A tyrosine on a helix of the cell division protein SepF lay at the centre of the site that this nanobody was modelled against. Nothing was measured in a laboratory: every structure and outcome here was computed.

The target sequence: MANKGIIGKLFGSKPADGLDDYTEINLEEIEEAQGSGPAETYVRVGELASLGQIPELKREIYNGNIVIADITPIKGDSLTRDRALKDLKQVALDVSGDIAMINDNQVVVTPMSIKIDRTKFTSK

The starting nanobody: EVQLVESGGGLVQAGGSLRLSCAASGSISNTIFVGWYRQAPGKQRVVVASIYGNGIIKYSNSVKGRFTISRDNAKNTVYLQMNSLKPEDTAVYYCWLFDSDDSSYWGQGTQVTVSS

Modelled complex:
Amino acid sequence: MANKGIIGKLFGSKPADGLDDYTEINLEEIEEAQGSGPAETYVRVGELASLGQIPELKREIYNGNIVIADITPIKGDSLTRDRALKDLKQVALDVSGDIAMINDNQVVVTPMSIKIDRTKFTSK
Amino acid sequence: EVQLVESGGGLVQAGGSLRLSCAASGSISNTIFVGWYRQAPGKQRVVVASIYGNGIIKYSNSVKGRFTISRDNAKNTVYLQMNSLKPEDTAVYYCWLFDSDDSSYWGQGTQVTVSS
């Protein structure tokens, strides 16, 4: 492992060479363990392309869900972006939840009791 | 237009109990979030108990284990049972409802005073 060179070290120098194509993840065991009913909480993932989508995101939070929003479509319009983030921050404050940018393009908003840990667990 | 009326506040000694009611003038069956908030003198209004649209109930750490939120859709009423009251629970308590059509409503508040 240590002598795989820089590429191996960068990619974890690992046994994934036989999996050049991504192996399809078989979700059958996970789906069976979950059962067929609705979940208590969902992680909702979406793209935030306009301020007109903010009400839908707010409803997801008040329904008790976690939202991950891709703000790439509005990132270049600083006025729209700042207004969107201000509105989302207010929703998080209203429920004593949390909000964070987890990278340059994605914001996470959570209801109460779910905090976003800003310390990355895999790197510094 | 829905009106909310809180009741059940008052003066109580530390260790006592109070039950707050929030009566709505209309149906709350379309409400997707209900919350009890409190505002102590000089402080911000903060949520202490809530029922989310998915049915999950949350409490702030300061009241968890002592307060219980509930709702009765047939009576259009939200409740907050407050046990083991402490002087730091002294505040005006408000209920807030958020409906599926994005309308929201505040009650006028009820004073809770906990004497040491």

Numbering runs sequentially along each chain and follows no antibody scheme, and all substitutions were in the binder. The central tyrosine, target Y62, was surrounded by binder I32 and F33 from CDR1, Y52 and G53 from CDR2, and W96 and F98 from CDR3. CDR2 also reached the target loops carrying E40, N63 and M112, while framework Y37 and V47 met the target around D94 and V95. This design served as the first lead.

S100T, in CDR3, kept predicted binding steady. Serine and threonine both only grazed target R59, so the added methyl group had little to act on. The substitution was not kept.

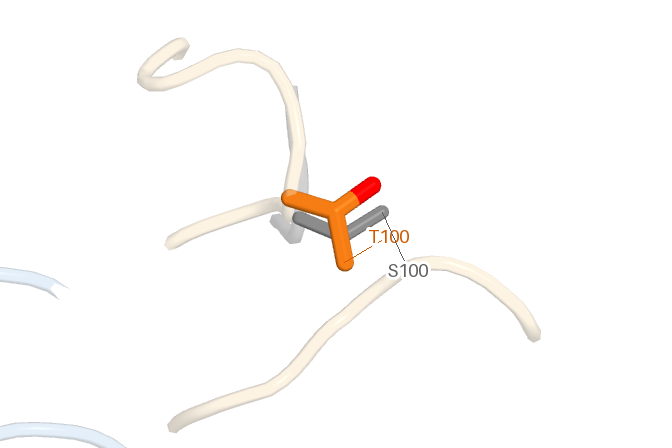
S100T, with the old side chain gray and the new one orange; target residues, blue in other close-ups, are too distant to be drawn. Here and below, any dashes link polar atoms that lie close in one sampled model; a bond that most other predictions lack is treated as absent in the text.

With F33D, N54I and D102P, the modelled association deteriorated sharply. Binder F33 had rested against target Y62 and V95, binder N54 had hydrogen-bonded to target E40 and N63, and binder D102 had paired with target R59. The mutant could not be placed reliably. A charge in a hydrophobic contact and the loss of polar side chains were both plausible causes.

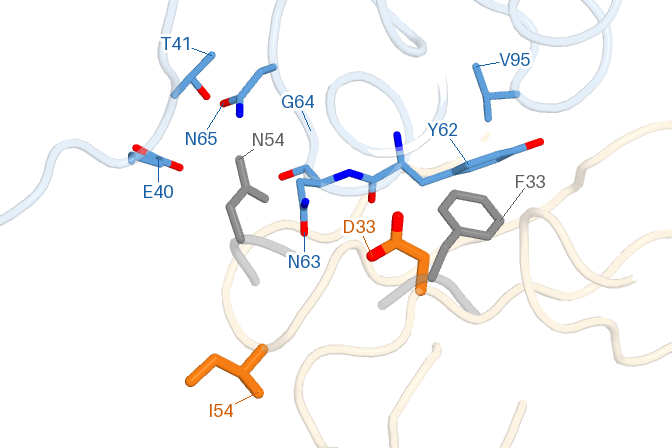
N54I and F33D laid onto the lead's pose, near target E40, Y62, N63 and V95.

Once Y52D and N54Y were made, the binder was predicted to grip far more loosely than the current lead. Binder Y52 had lain among target I61 to G64, V95 and P111, with a hydrogen bond to the backbone of target M112. No dependable pose emerged. A short, charged aspartate probably could not fill that space, although the bulk added at binder position 54 may also have mattered.

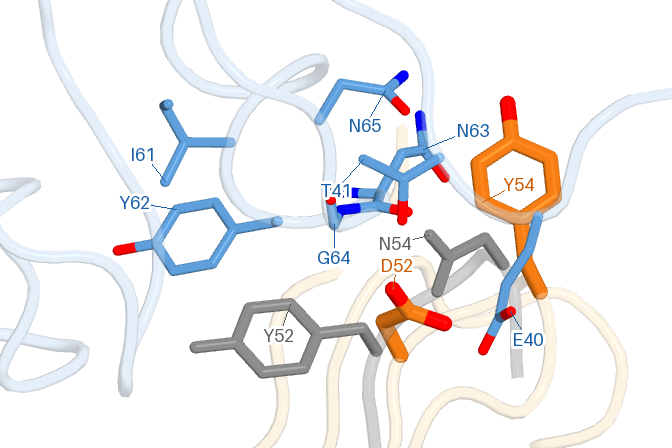
Y52D and N54Y laid onto the lead's pose, near target E40 and I61 to N65.

Computed affinity following F33A and F98W turned out much lower. Both original phenylalanines had leaned on target Y62, and the mutant's placement was too uncertain to show new contacts. Removing one ring while enlarging the other may have spoiled the fit around that tyrosine.

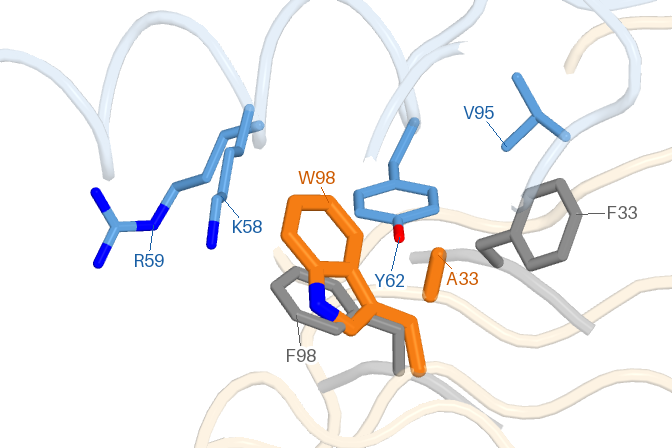
F98W and F33A beside target K58, R59, Y62 and V95.

The I32Q, K58R and D102Y mutant's predicted engagement faded. Binder Q32 did not maintain the isoleucine's packing against target R59 and Y62, and binder Y102 traded a salt bridge to target R59 for contact with target P55. Binder R58 lay against target M112 and S113 as the lysine had, making the other two substitutions the likelier causes.

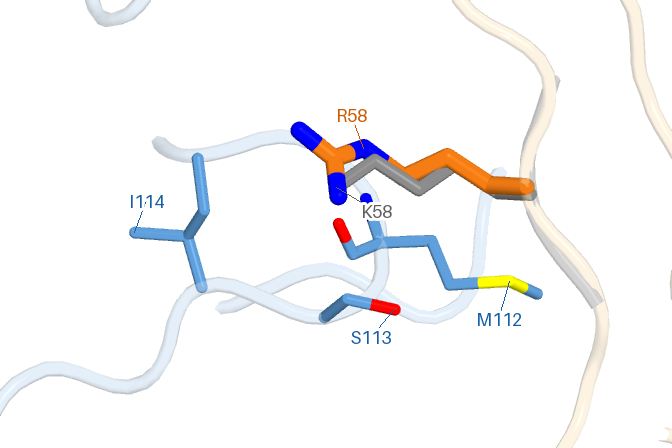
Binder K58R beside target M112, S113 and I114.

Y52L alone lowered predicted binding greatly. Of the tyrosine's broad set of contacts, leucine retained only target N63, and the hydrogen bond to target M112 disappeared. Neighbours loosened too: binder N54 lost its packing and backbone pairing with target N63, and binder K58 came away from target M112. The tyrosine therefore seemed to seat much of CDR2.

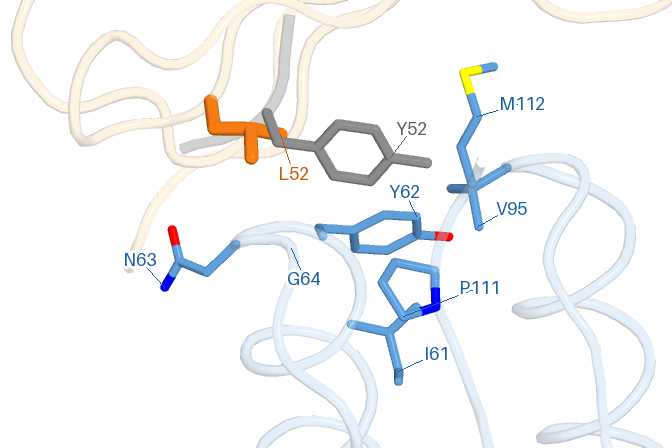
Y52L among target I61 to G64, V95, P111 and M112.

With F33Y, W96R and F98Q, the modelled association improved, and this mutant became the current lead. All three positions still touched target Y62, and binder R96 added a hydrogen bond to it. Further along CDR3, S100 gained a backbone hydrogen bond with target R59, while binder D102 met target P55 and moved its salt bridge from target R59 to target K58. More polar surroundings may have suited the target tyrosine's hydroxyl, but no single substitution could be credited.

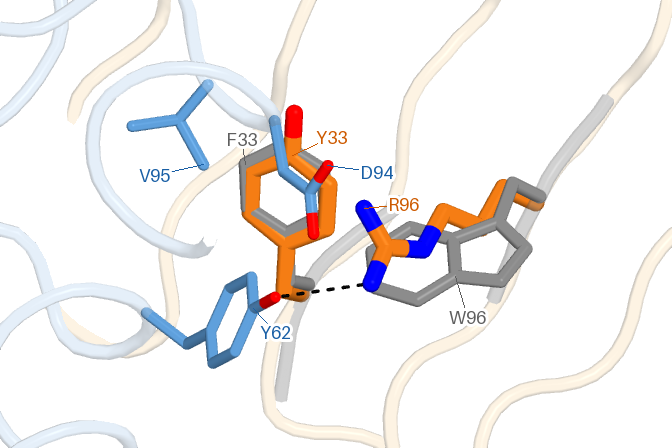
F33Y and W96R beside target Y62, D94 and V95.

Once Q98Y and S100E were made, the binder was expected to grip more tightly than the current lead, and both were carried forward. Where glutamine had touched only target Y62, binder Y98 also covered target K58 and R59, whose long side chains offer a ring some hydrocarbon to lie on. Binder E100 simply kept the backbone hydrogen bond with target R59. The wider packing was the visible gain, though an acid near these basic residues might also have helped.

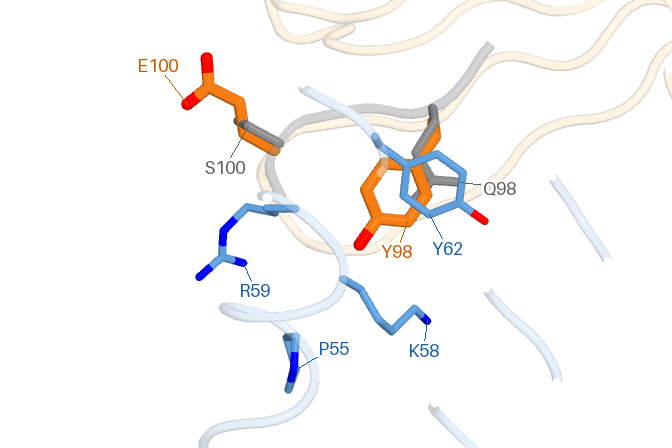
Q98Y and S100E beside target P55, K58, R59 and Y62.

Predicted affinity following I32N, K58G and Y98P came out far lower. Binder N32 and P98 held on to target Y62 alone, and binder G58 scarcely reached target M112 and S113. Binder R96 also lost its hold on target Y62. A new salt bridge from binder E100 to target R59, replacing their backbone hydrogen bond, apparently could not offset so much lost packing.

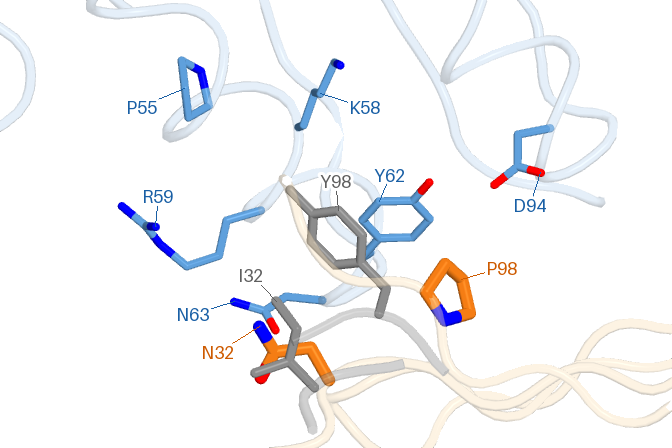
Y98P and I32N near target P55, K58, R59 and Y62.

The G53N, Y59G and Y98R mutant's engagement fell steeply in the model. Binder R98 put a positive charge close to target K58, where the ring had packed, and binder R96 let go of target Y62. Binder N53 added contacts with target N63, while binder position 59 remained marginal to the interface. Charge repulsion was a reasonable suspect, although either CDR2 substitution could have contributed.

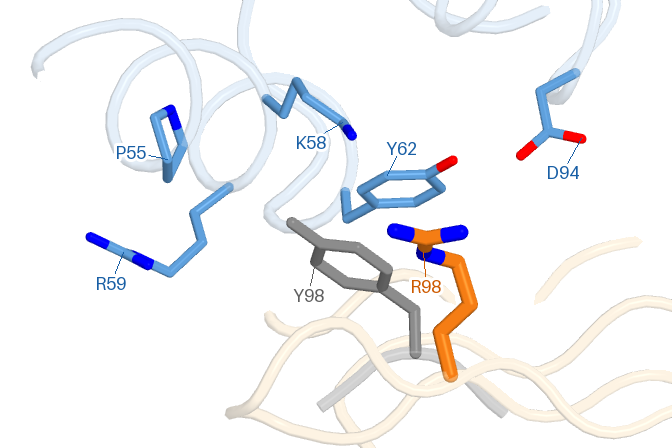
Y98R near target K58, R59, Y62 and D94.

Together, Y52F, I56P and Y98T lowered predicted binding. Binder F52 occupied much the same space as the tyrosine but, lacking the hydroxyl, made no hydrogen bond to target M112. Binder T98 kept target Y62 and gave up target K58 and R59, while binder P56 still touched target E40. Either loss could have outweighed a new hydrogen bond from binder N54 to target N65.

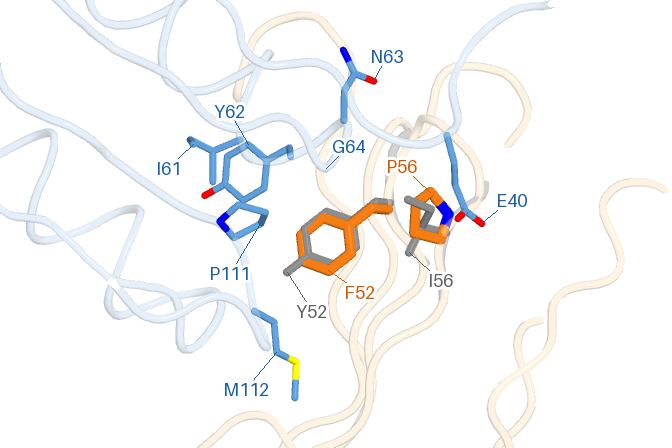
Y52F and I56P near target E40, Y62, P111 and M112.

With Y33F, Y52R and N54M, the computed association deteriorated badly. Binder F33 preserved the packing on target Y62 and V95, which pointed to CDR2 as the trouble. There, R52 reached only target N63 and G64, binder M54 found no lasting partner, and binder G53 lost its backbone pairing with target Y62. Long, flexible side chains seemed poor replacements for the ring and the amide.

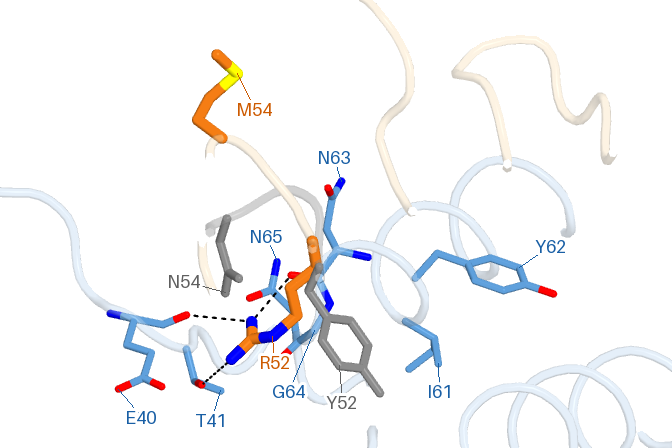
Y52R and N54M near target E40, Y62, N63 and G64.

Once G53N and I56V were made, the predicted grip was looser than the current lead's. Binder N53 kept the backbone bond to target Y62 and added packing and a hydrogen bond with target N63, and binder V56 still met target E40. These contacts did not explain the decline. Glycine may have allowed a loop shape that asparagine strained, but the smaller valine could not be excluded.

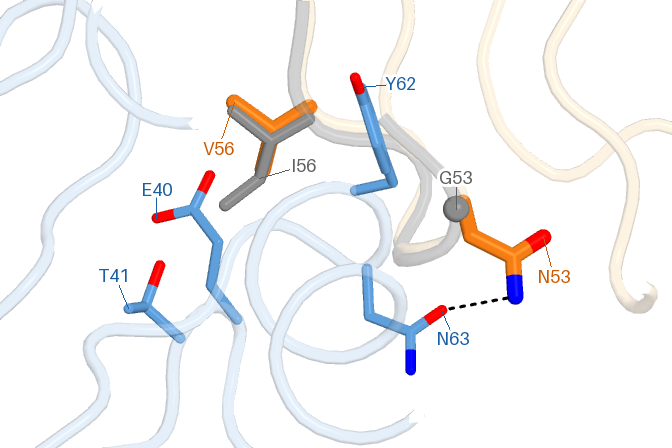
G53N and I56V beside target E40, T41, Y62 and N63.

Modelled affinity following K58W turned out higher, making this mutant the current lead. The binder's lysine had only packed against target M112 and S113. Tryptophan extended that contact to target S96 and hydrogen-bonded to target S113 and the M112 backbone. Binder Y52 and I56 also closed in on target M112 as binder V47 left it. This lone substitution accounted for the gain, probably because its broad indole covered the loop more fully.

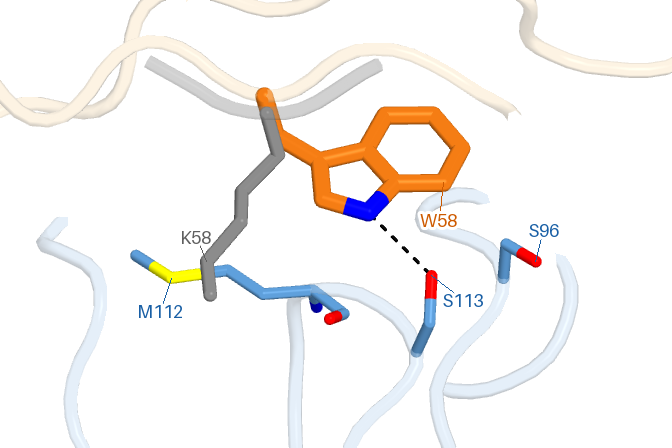
Binder K58W beside target S96, M112 and S113.

The R96K and E100W mutant's predicted engagement remained steady, and the lead was left as it was. By now binder R96 formed a salt bridge with target D94 as well as its hydrogen bond to target Y62, and lysine reproduced both. Binder W100 kept the backbone bond with target R59, suggesting that the side chain at this position mattered little.

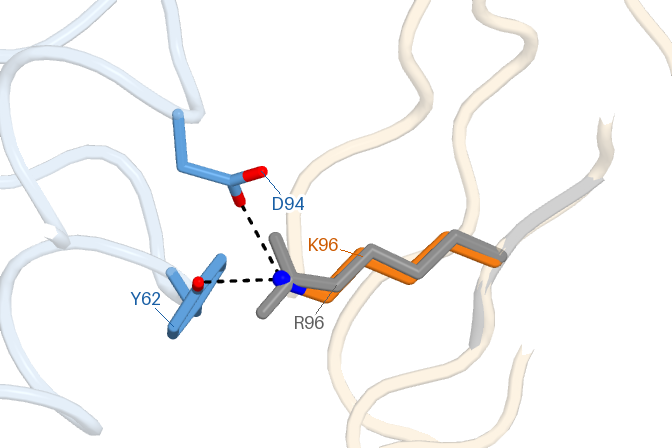
R96K beside target Y62 and D94.

Y33I with G53S lowered computed binding severely, leaving no trustworthy pose. Binder Y33 had lain against target Y62 and V95, and binder G53 had paired with the backbone of target Y62. A branched side chain may have fitted poorly in place of the ring, or serine may have crowded the close backbone approach; the effects could not be separated.

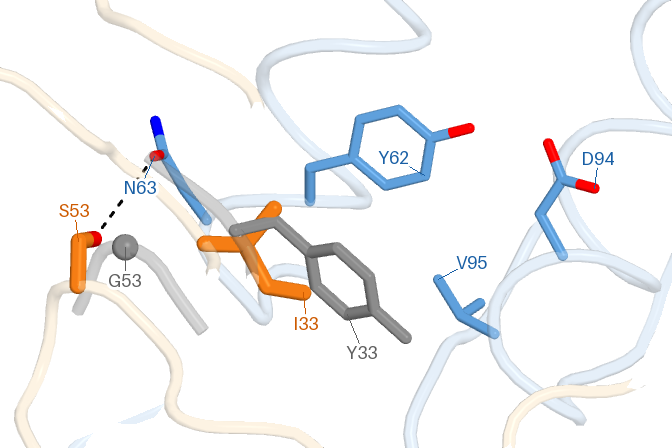
Y33I and G53S near target Y62, N63, D94 and V95.

With Y52S, R96K and Y98A, the predicted association weakened greatly. Binder S52 only skimmed the surface that tyrosine had filled, binder A98 no longer reached target K58 and R59, and binder W58 lost its hydrogen bonds to target M112 and S113. Binder K96 kept its polar links to target Y62 and D94 and had been tolerated before, so the missing rings were the likely cause.

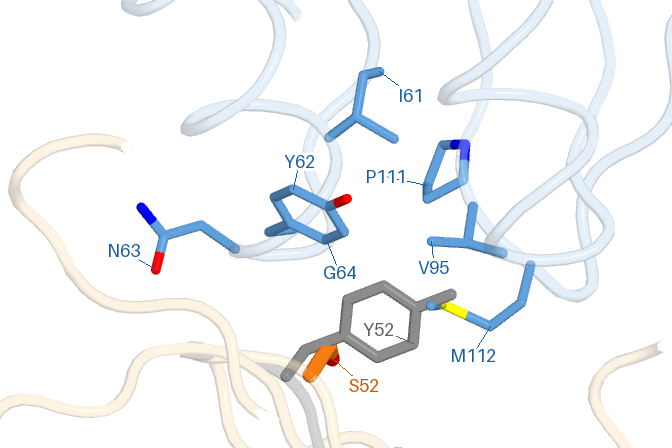
Y52S among target I61 to G64, V95, P111 and M112.

The best design overall was the lead that emerged from K58W. It carried F33Y, K58W, W96R, F98Y and S100E, had a confidently modelled interface, and was predicted to bind far better than the starting nanobody.

Its sequence: EVQLVESGGGLVQAGGSLRLSCAASGSISNTIYVGWYRQAPGKQRVVVASIYGNGIIWYSNSVKGRFTISRDNAKNTVYLQMNSLKPEDTAVYYCRLYDEDDSSYWGQGTQVTVSS

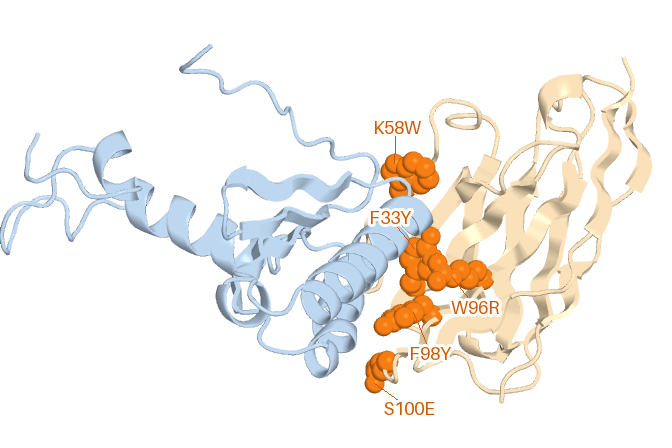
The final complex, with the target pale blue, the binder pale orange and the side chains that differ from the start as orange spheres.

The predictions favored a binder that enclosed target Y62 while covering the target loop at M112. The firmest evidence, from single substitutions, was for tyrosine at binder position 52 and tryptophan at 58, each combining broad packing with hydrogen bonding to that loop. Combined substitutions suggested an aromatic ring at binder 33, a tyrosine at 98 to span target K58, R59 and Y62, and arginine or lysine at binder 96 to link target Y62 and D94. Every lead retained binder I32, G53, N54 and D102, whereas position 100 accepted very different side chains.

The predictions argued against replacing the rings at binder 33, 52 or 98 with small or charged side chains, and against placing a positive charge next to target K58. Every mutant that gave binder G53 a side chain or removed the amide of N54 also fared worse, though always alongside other substitutions. Extra polar contacts did not rescue designs that had lost their aromatic packing.